The starting design was a nanobody modelled against a DUF3024 domain-containing protein from Vibrio, sitting mostly on the target's loops.

Target sequence: MLVCDIDRQRLDKLARRLCEHRNQGLPVEHGKAHFELIESGILFTKSFFKLDSGHPDYSKDVAKLEFDPDGNIWQLYINGRQKESLSKVWHPHPVMPQCRDLSQVFSVIESDQEHCIWY

Starting nanobody: EVQLVESGGRLVRTGGSLRLSCAASGLTSNIGIMSWFRQAPGKEREVVADITELNGYTWHADFVKGRFTISRDNAKNTVYLQMNSLKPEDTAVYYCARWEPRYRGDYDHWGQGTQVTVSS

In silico complex, binder last:
Amino acid sequence: MLVCDIDRQRLDKLARRLCEHRNQGLPVEHGKAHFELIESGILFTKSFFKLDSGHPDYSKDVAKLEFDPDGNIWQLYINGRQKESLSKVWHPHPVMPQCRDLSQVFSVIESDQEHCIWY
Amino acid sequence: EVQLVESGGRLVRTGGSLRLSCAASGLTSNIGIMSWFRQAPGKEREVVADITELNGYTWHADFVKGRFTISRDNAKNTVYLQMNSLKPEDTAVYYCARWEPRYRGDYDHWGQGTQVTVSS
């Protein structure tokens, strides 16, 4: 799936604002929100910093937002796997698996009322 | 306590069809995902399909699209996997699993699995 240049600029602005707003005032042990634009949309990640050592930070992929051009609709996935014994598993968001309104999707990602994205 | 029981796995010929069932009991919420996973010998367990409990949205892995269909009974306690155009590489133990948000991104309940064997 490809997202055109204008849509990518809008995605970048919205994701940057979301991550900056979420990272405001959070203690380091809660992790920092980051994002990466991908061909089909956005990959959201969360990075953690170990407080008691010089060990490097680690990151988790937490959500993926992808555009489906056939349905002209945004699809929201969450990372449903925490155990290393399972392969990476993207699952539909349990409440809003898809939505045409990008602003509503970003609102759901930021608020995370189900506690299934950021933890 | 939530319990998941799979049934319907058996030996079937290439090109055949099979329907797996997953009976769930003890559910205390409707905000979750029911999933089918499979594990072939020597391979990691992989997700085959998902269905959201709240709105019935389905997702299928690319390797089964057009061949397998996940569905859920209106009674809400049984999930199915309709498997068509079966291939030898579909041979695996198939597991039913349930995920919900309060378990922080991990599946909280698994069935014991049901063996599907596809012969040439």
């Amino acid at each position: 799936m490809l997202v055109c240049d204008i849509d990518r600029q809008r995605l970048d602005k919205l994701a940057r604002r979301l991550c900056e707003h979420r990272n405001q005032g959070l203690p380091v042990e809660h992790g920092k929100a980051h994002f990466e634009l991908i061909e089909s949309g956005i990959l959201f990640t969360k990075s953690f910093f170990k407080l008691d050592s010089g060990h490097p930070d680690y990151s988790k992929d937490v959500a993926k937002l992808e555009f489906d051009p056939d349905g002209n609709i945004w699809q929201l996935y969450i990372n449903g796997r925490q155990k290393e014994s399972l392969s990476k598993v993207w699952h539909p968001h349990p409440v809003m698996p898809q939505c045409r309104d990008l602003s509503q999707v970003f609102s759901v990602i930021e608020s995370d009322q189900e506690h299934c994205i950021w933890y | 306590e939530v319990q998941l029981v799979e049934s319907g796995g058996r030996l079937v010929r290439t090109g055949g069809s099979l329907r797996l069932s997953c009976a769930a009991s003890g559910l205390t919420s409707n905000i979750g995902i029911m999933s089918w996973f499979r594990q072939a010998p020597g391979k990691e367990r992989e997700v085959v399909a998902d269905i959201t409990e709240l709105n019935g949205y389905t997702w299928h892995a690319d390797f089964v699209k057009g061949r397998f269909t996940i569905s859920r009974d209106n009674a809400k306690n049984t999930v199915y996997l309709q498997m068509n155009s079966l291939k030898p590489e579909d041979t695996a133990v198939y597991y039913c699993a349930r995920w919900e948000p309060r378990y922080r991104g991990d599946y909280d309940h698994w069935g014991q699995g049901t063996q599907v064997t596809v012969s040439s």

Every binding call here came from scoring interfaces in predicted structures, so neither poses nor outcomes were measured.

The binder's CDR2 lay along the target's proline-rich stretch from His91 to Gln98. In CDR3, Trp99 rested against target Ile78, Pro94 and Cys116, while framework residues Glu44 and Val47 met target Ser87 and Val89. Each mutant was built on the best design so far, the incumbent, and compared with it. All substitutions were in the binder.

The first mutant was R104L/G105T in CDR3, where Arg104 leaned on target Tyr119 and Gly105 only grazed the surface. The predicted verdict was essentially unchanged binding, so the starting design stayed. Both new residues merely brushed the target, suggesting that the arginine's packing had been worth little.

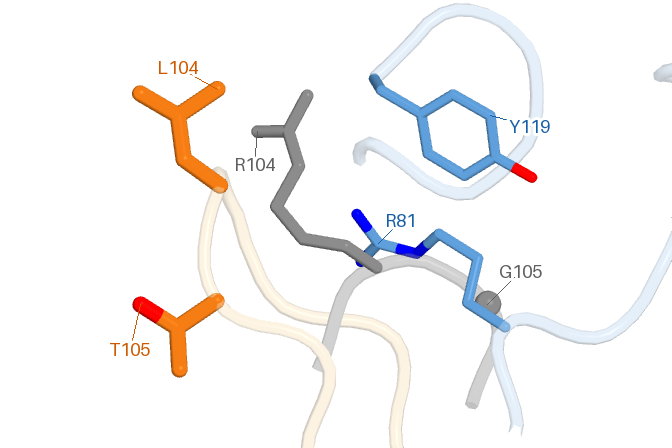
R104L/G105T is shown with the old side chains in gray, the new ones in orange, and target Arg81 and Tyr119 in blue. Throughout, dashed lines are the polar contacts of just the one model drawn; a bond that most other predictions lack is treated as absent in the text.

D50M/Y107Q replaced two hydrogen-bond partners of target His91: Asp50 in CDR2, which also touched target Pro92, and Tyr107 in CDR3. The computed effect on binding was favorable, and this became the incumbent. Met50 lay against target His91 and Pro92, while Gln107 hardly reached the target, and binder Pro101 and Asp106 lost some packing. Methionine may have suited those rings by covering them without burying a charge, though neither substitution was tested alone.

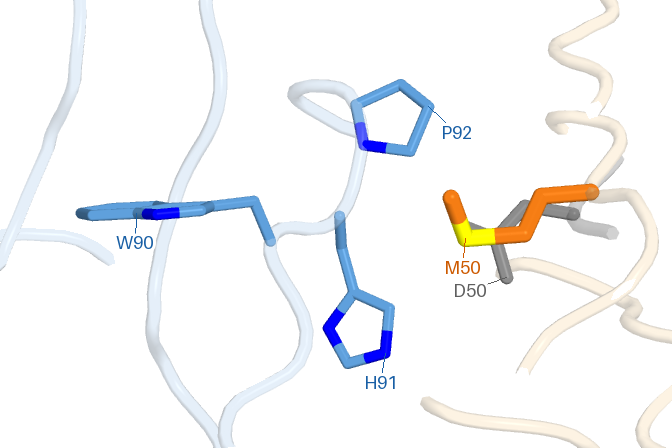
D50M is shown beside target Trp90, His91 and Pro92.

Next came Y57S/G105D. Tyr57 in CDR2 hydrogen-bonded to target Gln75 and covered Pro92, Pro97 and Gln98, whereas Gly105 skimmed target Gln82. Predicted affinity sank far below the incumbent's. The nanobody sat differently, with Ser57 bonding to target Glu114, probably because serine could not span the patch that the ring had covered.

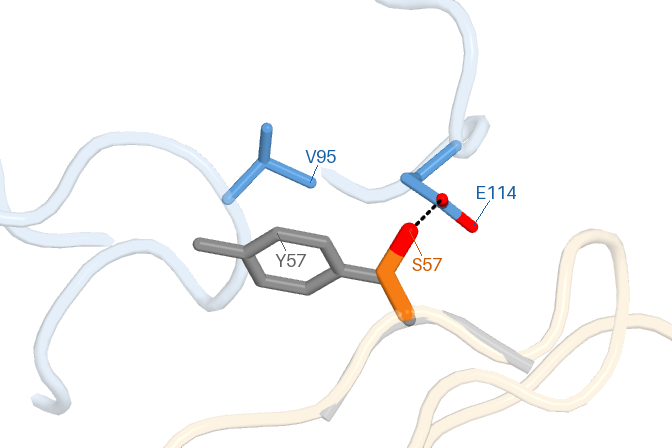
Y57S is shown with target Val95 and Glu114.

I33R/W99T changed Ile33 in CDR1, which touched target His91 and Pro92, and Trp99, by then nestled among target Ile78, Gly80, His91 and Cys116. The modelled verdict was greatly reduced binding. No reliable pose emerged. Putting a charge beside the proline and removing the large indole were both plausible causes.

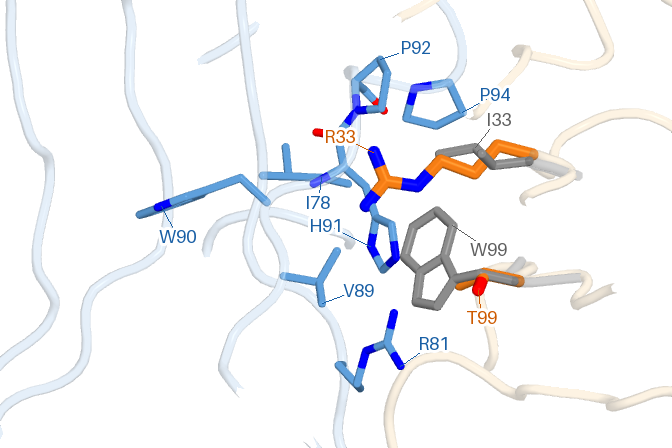
I33R/W99T is overlaid on the incumbent's pose near target Ile78, His91 and Pro92.

Y57N/R102I exchanged the tyrosine spanning target Gln75 and the prolines, along with Arg102, a CDR3 residue with no lasting contact. The predicted effect was strongly unfavorable. In an altered pose, Asn57 met target Val95 and hydrogen-bonded to Glu114. As with serine, a small polar group seemed a poor stand-in for the ring.

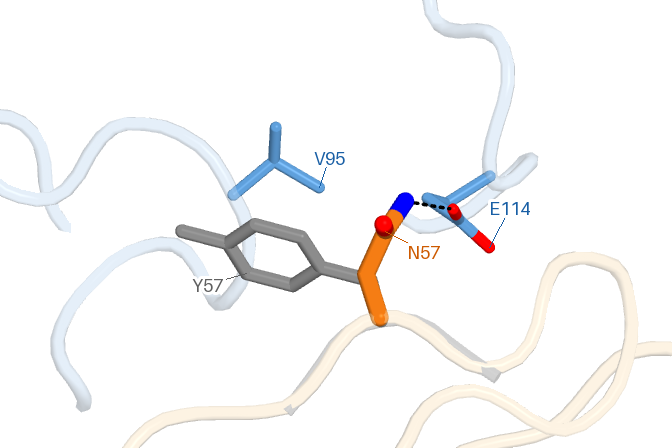
Y57N is shown with target Val95 and Glu114.

M50I/W99H altered two residues that shared target His91, with Met50 also reaching target Pro92 and Trp99 reaching target Ile78. Expected affinity fell far below the incumbent's. The complex could not be placed with confidence. Branched isoleucine may have lacked methionine's reach, or histidine may have been too small and polar for the tryptophan's site.

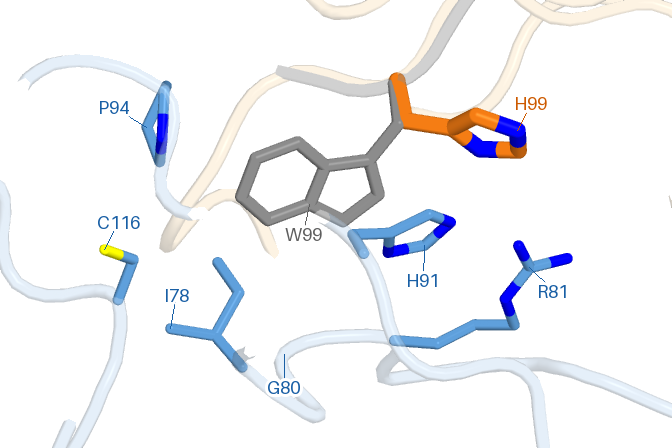
W99H is overlaid on the incumbent's pose among target Ile78, Gly80, His91 and Cys116.

In I33L/Y57R, both original residues rested on target Pro92, and the tyrosine also bonded to target Gln75. The computed verdict was much weaker binding. There was no trustworthy pose to inspect. Arginine on the prolines looked the harsher change, but leucine's different shape could also have mattered.

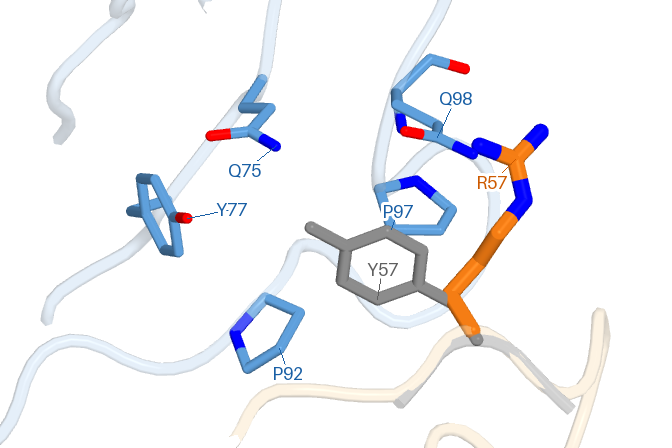
Y57R is overlaid on the incumbent's pose near target Gln75, Pro92 and Pro97.

T52Y/G105N enlarged Thr52, a CDR2 contact for target Pro92, and Gly105, at the edge of target Gln82. The modelled effect on binding was heavily unfavorable. The binder shifted, putting Tyr52 on target Tyr119 and leaving Asn105 without a stable partner. Perhaps the threonine's slot had no room for a ring.

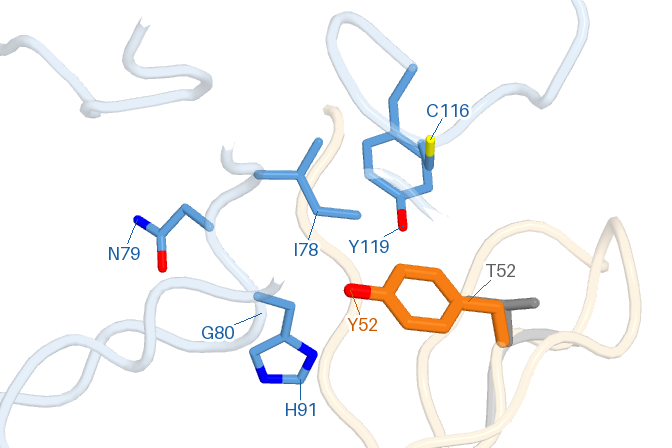
T52Y is shown with target Ile78, His91, Cys116 and Tyr119.

M50D/L54G restored aspartate where Met50 covered target His91 and Pro92, and removed the CDR2 leucine touching target Val95. Predicted affinity dropped far below the incumbent's, and no convincing pose remained. Aspartate had been accommodated in the starting design, alongside Tyr107 and Leu54, so the trouble probably lay in the combined loss of packing.

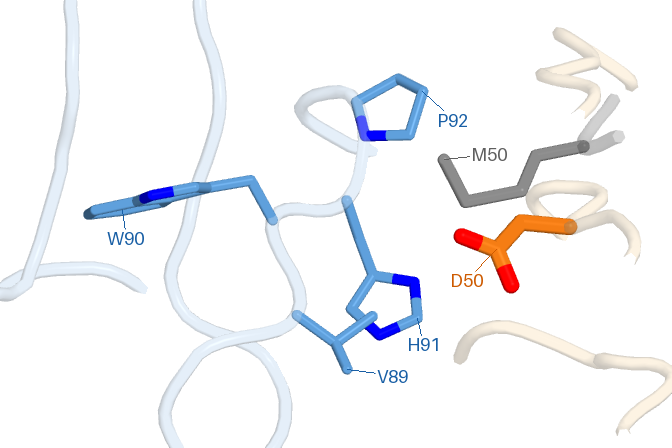
M50D is shown beside target Val89, His91 and Pro92.

Y57I/D108S replaced the tyrosine on the target's proline patch and Asp108 in CDR3, which brushed target Lys83 and Glu84. The predicted verdict was sharply reduced binding. The pose was uncertain, hinting that hydrophobicity at position 57 was not enough without tyrosine's shape or hydroxyl.

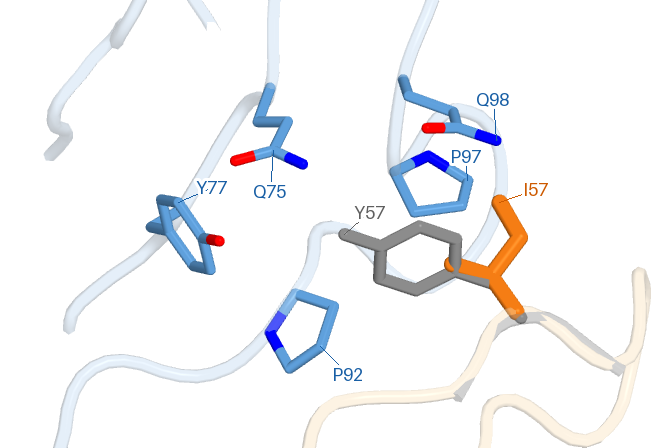
Y57I is overlaid on the incumbent's pose near target Gln75, Pro92 and Pro97.

L54G/R102W took the leucine off target Val95 and put an indole in place of the unengaged Arg102. The computed effect was unfavorable. Gly54 made no steady contact, although the backbone of Trp102 bonded to target Arg81 and binder Tyr103 reached target His115. Those gains apparently did not repay the lost leucine packing.

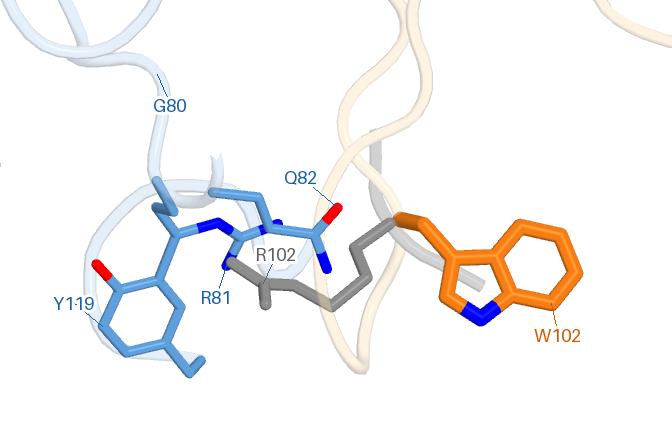
R102W is shown with target Gly80, Arg81, Gln82 and Tyr119.

W99L/R102N paired another change at that free arginine with replacement of the tryptophan against target Ile78, Gly80, His91 and Cys116. Modelled affinity ended far below the incumbent's. No dependable pose was found, and leucine, though hydrophobic, probably could not supply the indole's broad face.

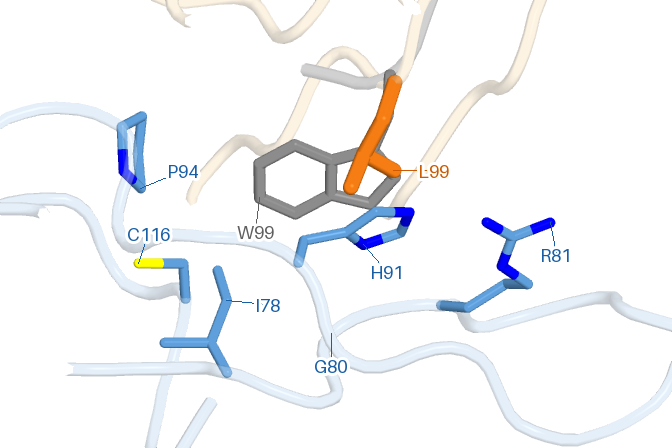
W99L is overlaid on the incumbent's pose among target Ile78, Gly80, His91 and Cys116.

N55L/D106R changed two polar contacts. Asn55 in CDR2 bonded to the backbone of target Val95 and touched Pro97, while Asp106 in CDR3 formed a salt bridge with target Lys83. The verdict was much poorer predicted binding. In a different pose, Leu55 lay on target Gln113 and Glu114, and Arg106 bonded to the target's Asn79 backbone but came close to its Arg81. The lost asparagine bond and charge repulsion may both have contributed.

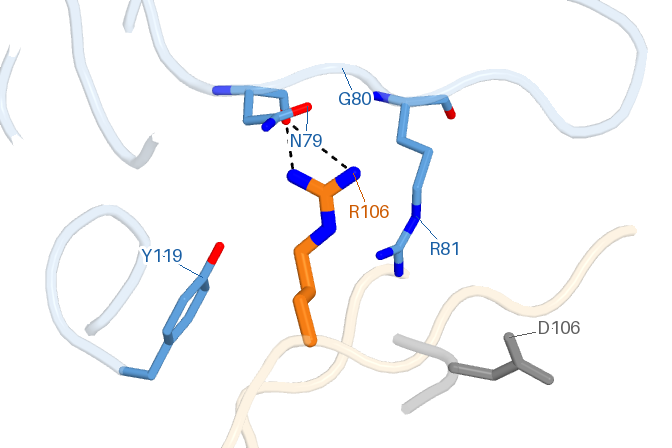
D106R is shown with target Asn79, Arg81 and Tyr119.

I31M/Y103R involved Ile31 in CDR1, which grazed target Pro94 and Glu114, and Tyr103 in CDR3, which had no consistent partner. The predicted effect was favorable, and this mutant became the incumbent. Met31 settled on target Val95, and Arg103 lay against target His115 and hydrogen-bonded to it. Binder Ile33, Pro101 and Arg102 also picked up target Pro94, Cys116 and Arg81, respectively. Long, flexible side chains seemingly bridged gaps at the rim, though the credit could not be divided.

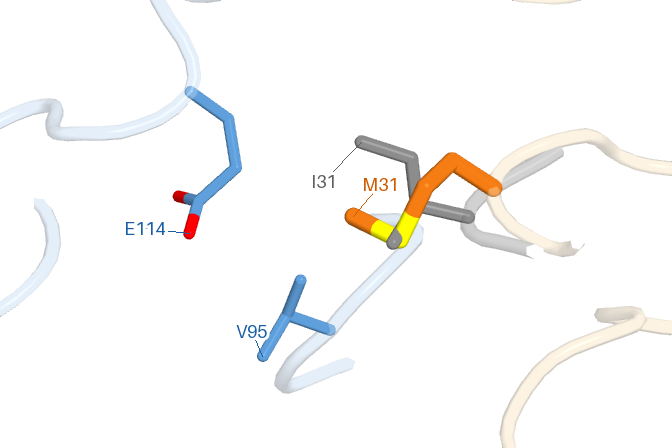
I31M is shown with target Val95 and Glu114.

N55Y/Y57F replaced the side chains that hydrogen-bonded to the target's Val95 backbone and Gln75. Expected affinity sank far below the new incumbent's. The pose was unresolved even with a ring kept at position 57, so the lost bonds, the added bulk at 55, or both may have been responsible.

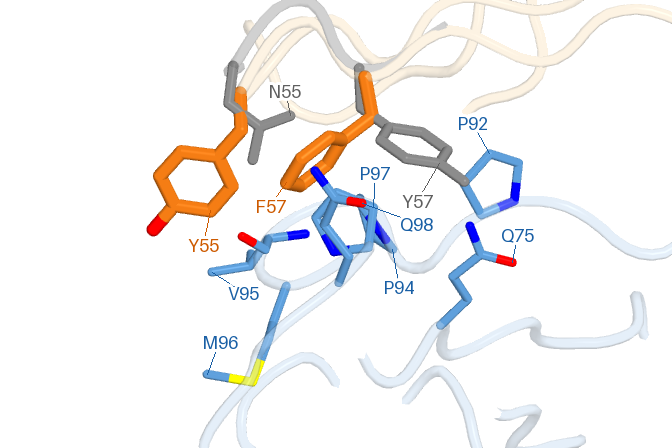
N55Y/Y57F is overlaid on the incumbent's pose near target Gln75, Val95 and Pro97.

L54S/G105Y swapped the leucine on target Val95 and the glycine skimming target Arg81. The computed verdict was reduced binding. Ser54 bonded to the backbone of target Pro94, while Tyr105 found no regular partner. Binder Met31 and Pro101 gained packing, but Ile33 lost some, and Arg102 and Arg103 lost their hydrogen bonds. As with glycine, giving up nonpolar surface at position 54 was a likely cost.

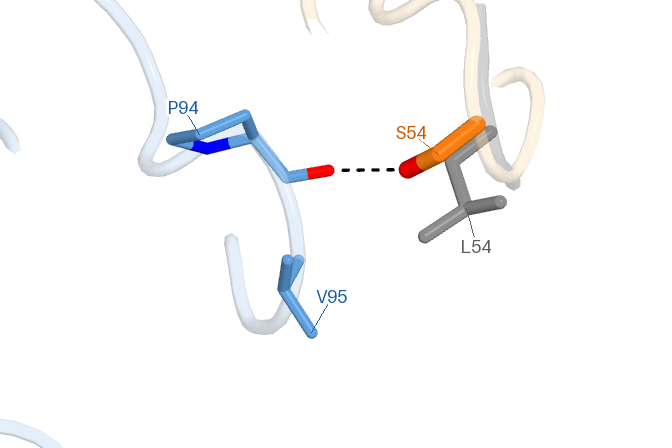
L54S is shown beside target Pro94 and Val95.

W59V/R102Q changed Trp59 in CDR2, which rested on target Tyr77, and Arg102, whose backbone bonded to target Arg81. The modelled effect on binding was about neutral, and the incumbent stayed. Val59 found target Pro92, possibly offsetting the lost contact, while Gln102 only brushed target Arg81 and His115.

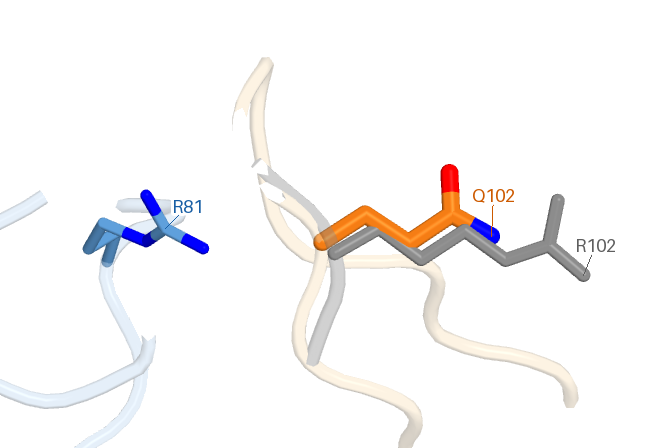
R102Q is shown with target Arg81.

S35R/Y57R put arginines in place of Ser35, a CDR1 residue with no stable contact, and the tyrosine on target Gln75 and the prolines. Predicted affinity fell far below the incumbent's. The nanobody moved, with Arg35 on target His91 and Arg57 on target Val95. Losing the tyrosine was again a likely cause, perhaps compounded by crowding at position 35.

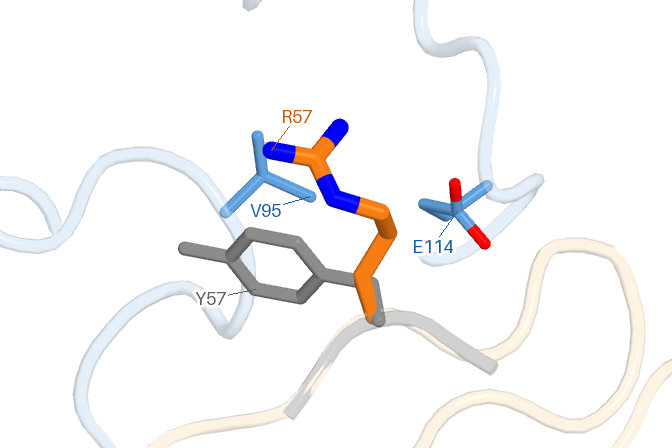
Y57R is shown with target Val95 and Glu114.

The best design overall was I31M/D50M/Y103R/Y107Q, which had a confidently modelled interface and far better predicted binding than the start.

Final nanobody: EVQLVESGGRLVRTGGSLRLSCAASGLTSNMGIMSWFRQAPGKEREVVAMITELNGYTWHADFVKGRFTISRDNAKNTVYLQMNSLKPEDTAVYYCARWEPRRRGDQDHWGQGTQVTVSS

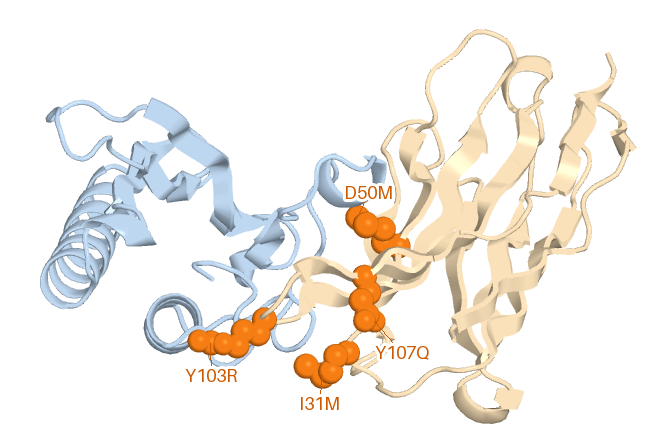
The whole complex is shown with the target in pale blue, the binder in pale orange and the I31M/D50M/Y103R/Y107Q side chains as orange spheres.

The predictions favored a binder that covered target His91 and the nearby prolines with fitted, largely nonpolar side chains: Ile33, Met50, a compact Thr52, and the aromatics Tyr57 and Trp99. Every mutant lacking either aromatic fared far worse, although each carried a second substitution. Around that core, they favored Met31 and Leu54 on target Val95, Asn55 bonding to its backbone, Arg103 on target His115, and an acidic Asp106, which ended up paired with target Arg81.

Binder positions 59, 102 and 104 looked more forgiving. The changes to avoid, as far as paired substitutions could show, were shrinking the two aromatic anchors, trimming Leu54, adding bulk at 52, giving up the hydrogen bonds at 55 and 57, reversing the charge at 106, and pushing arginine into the core.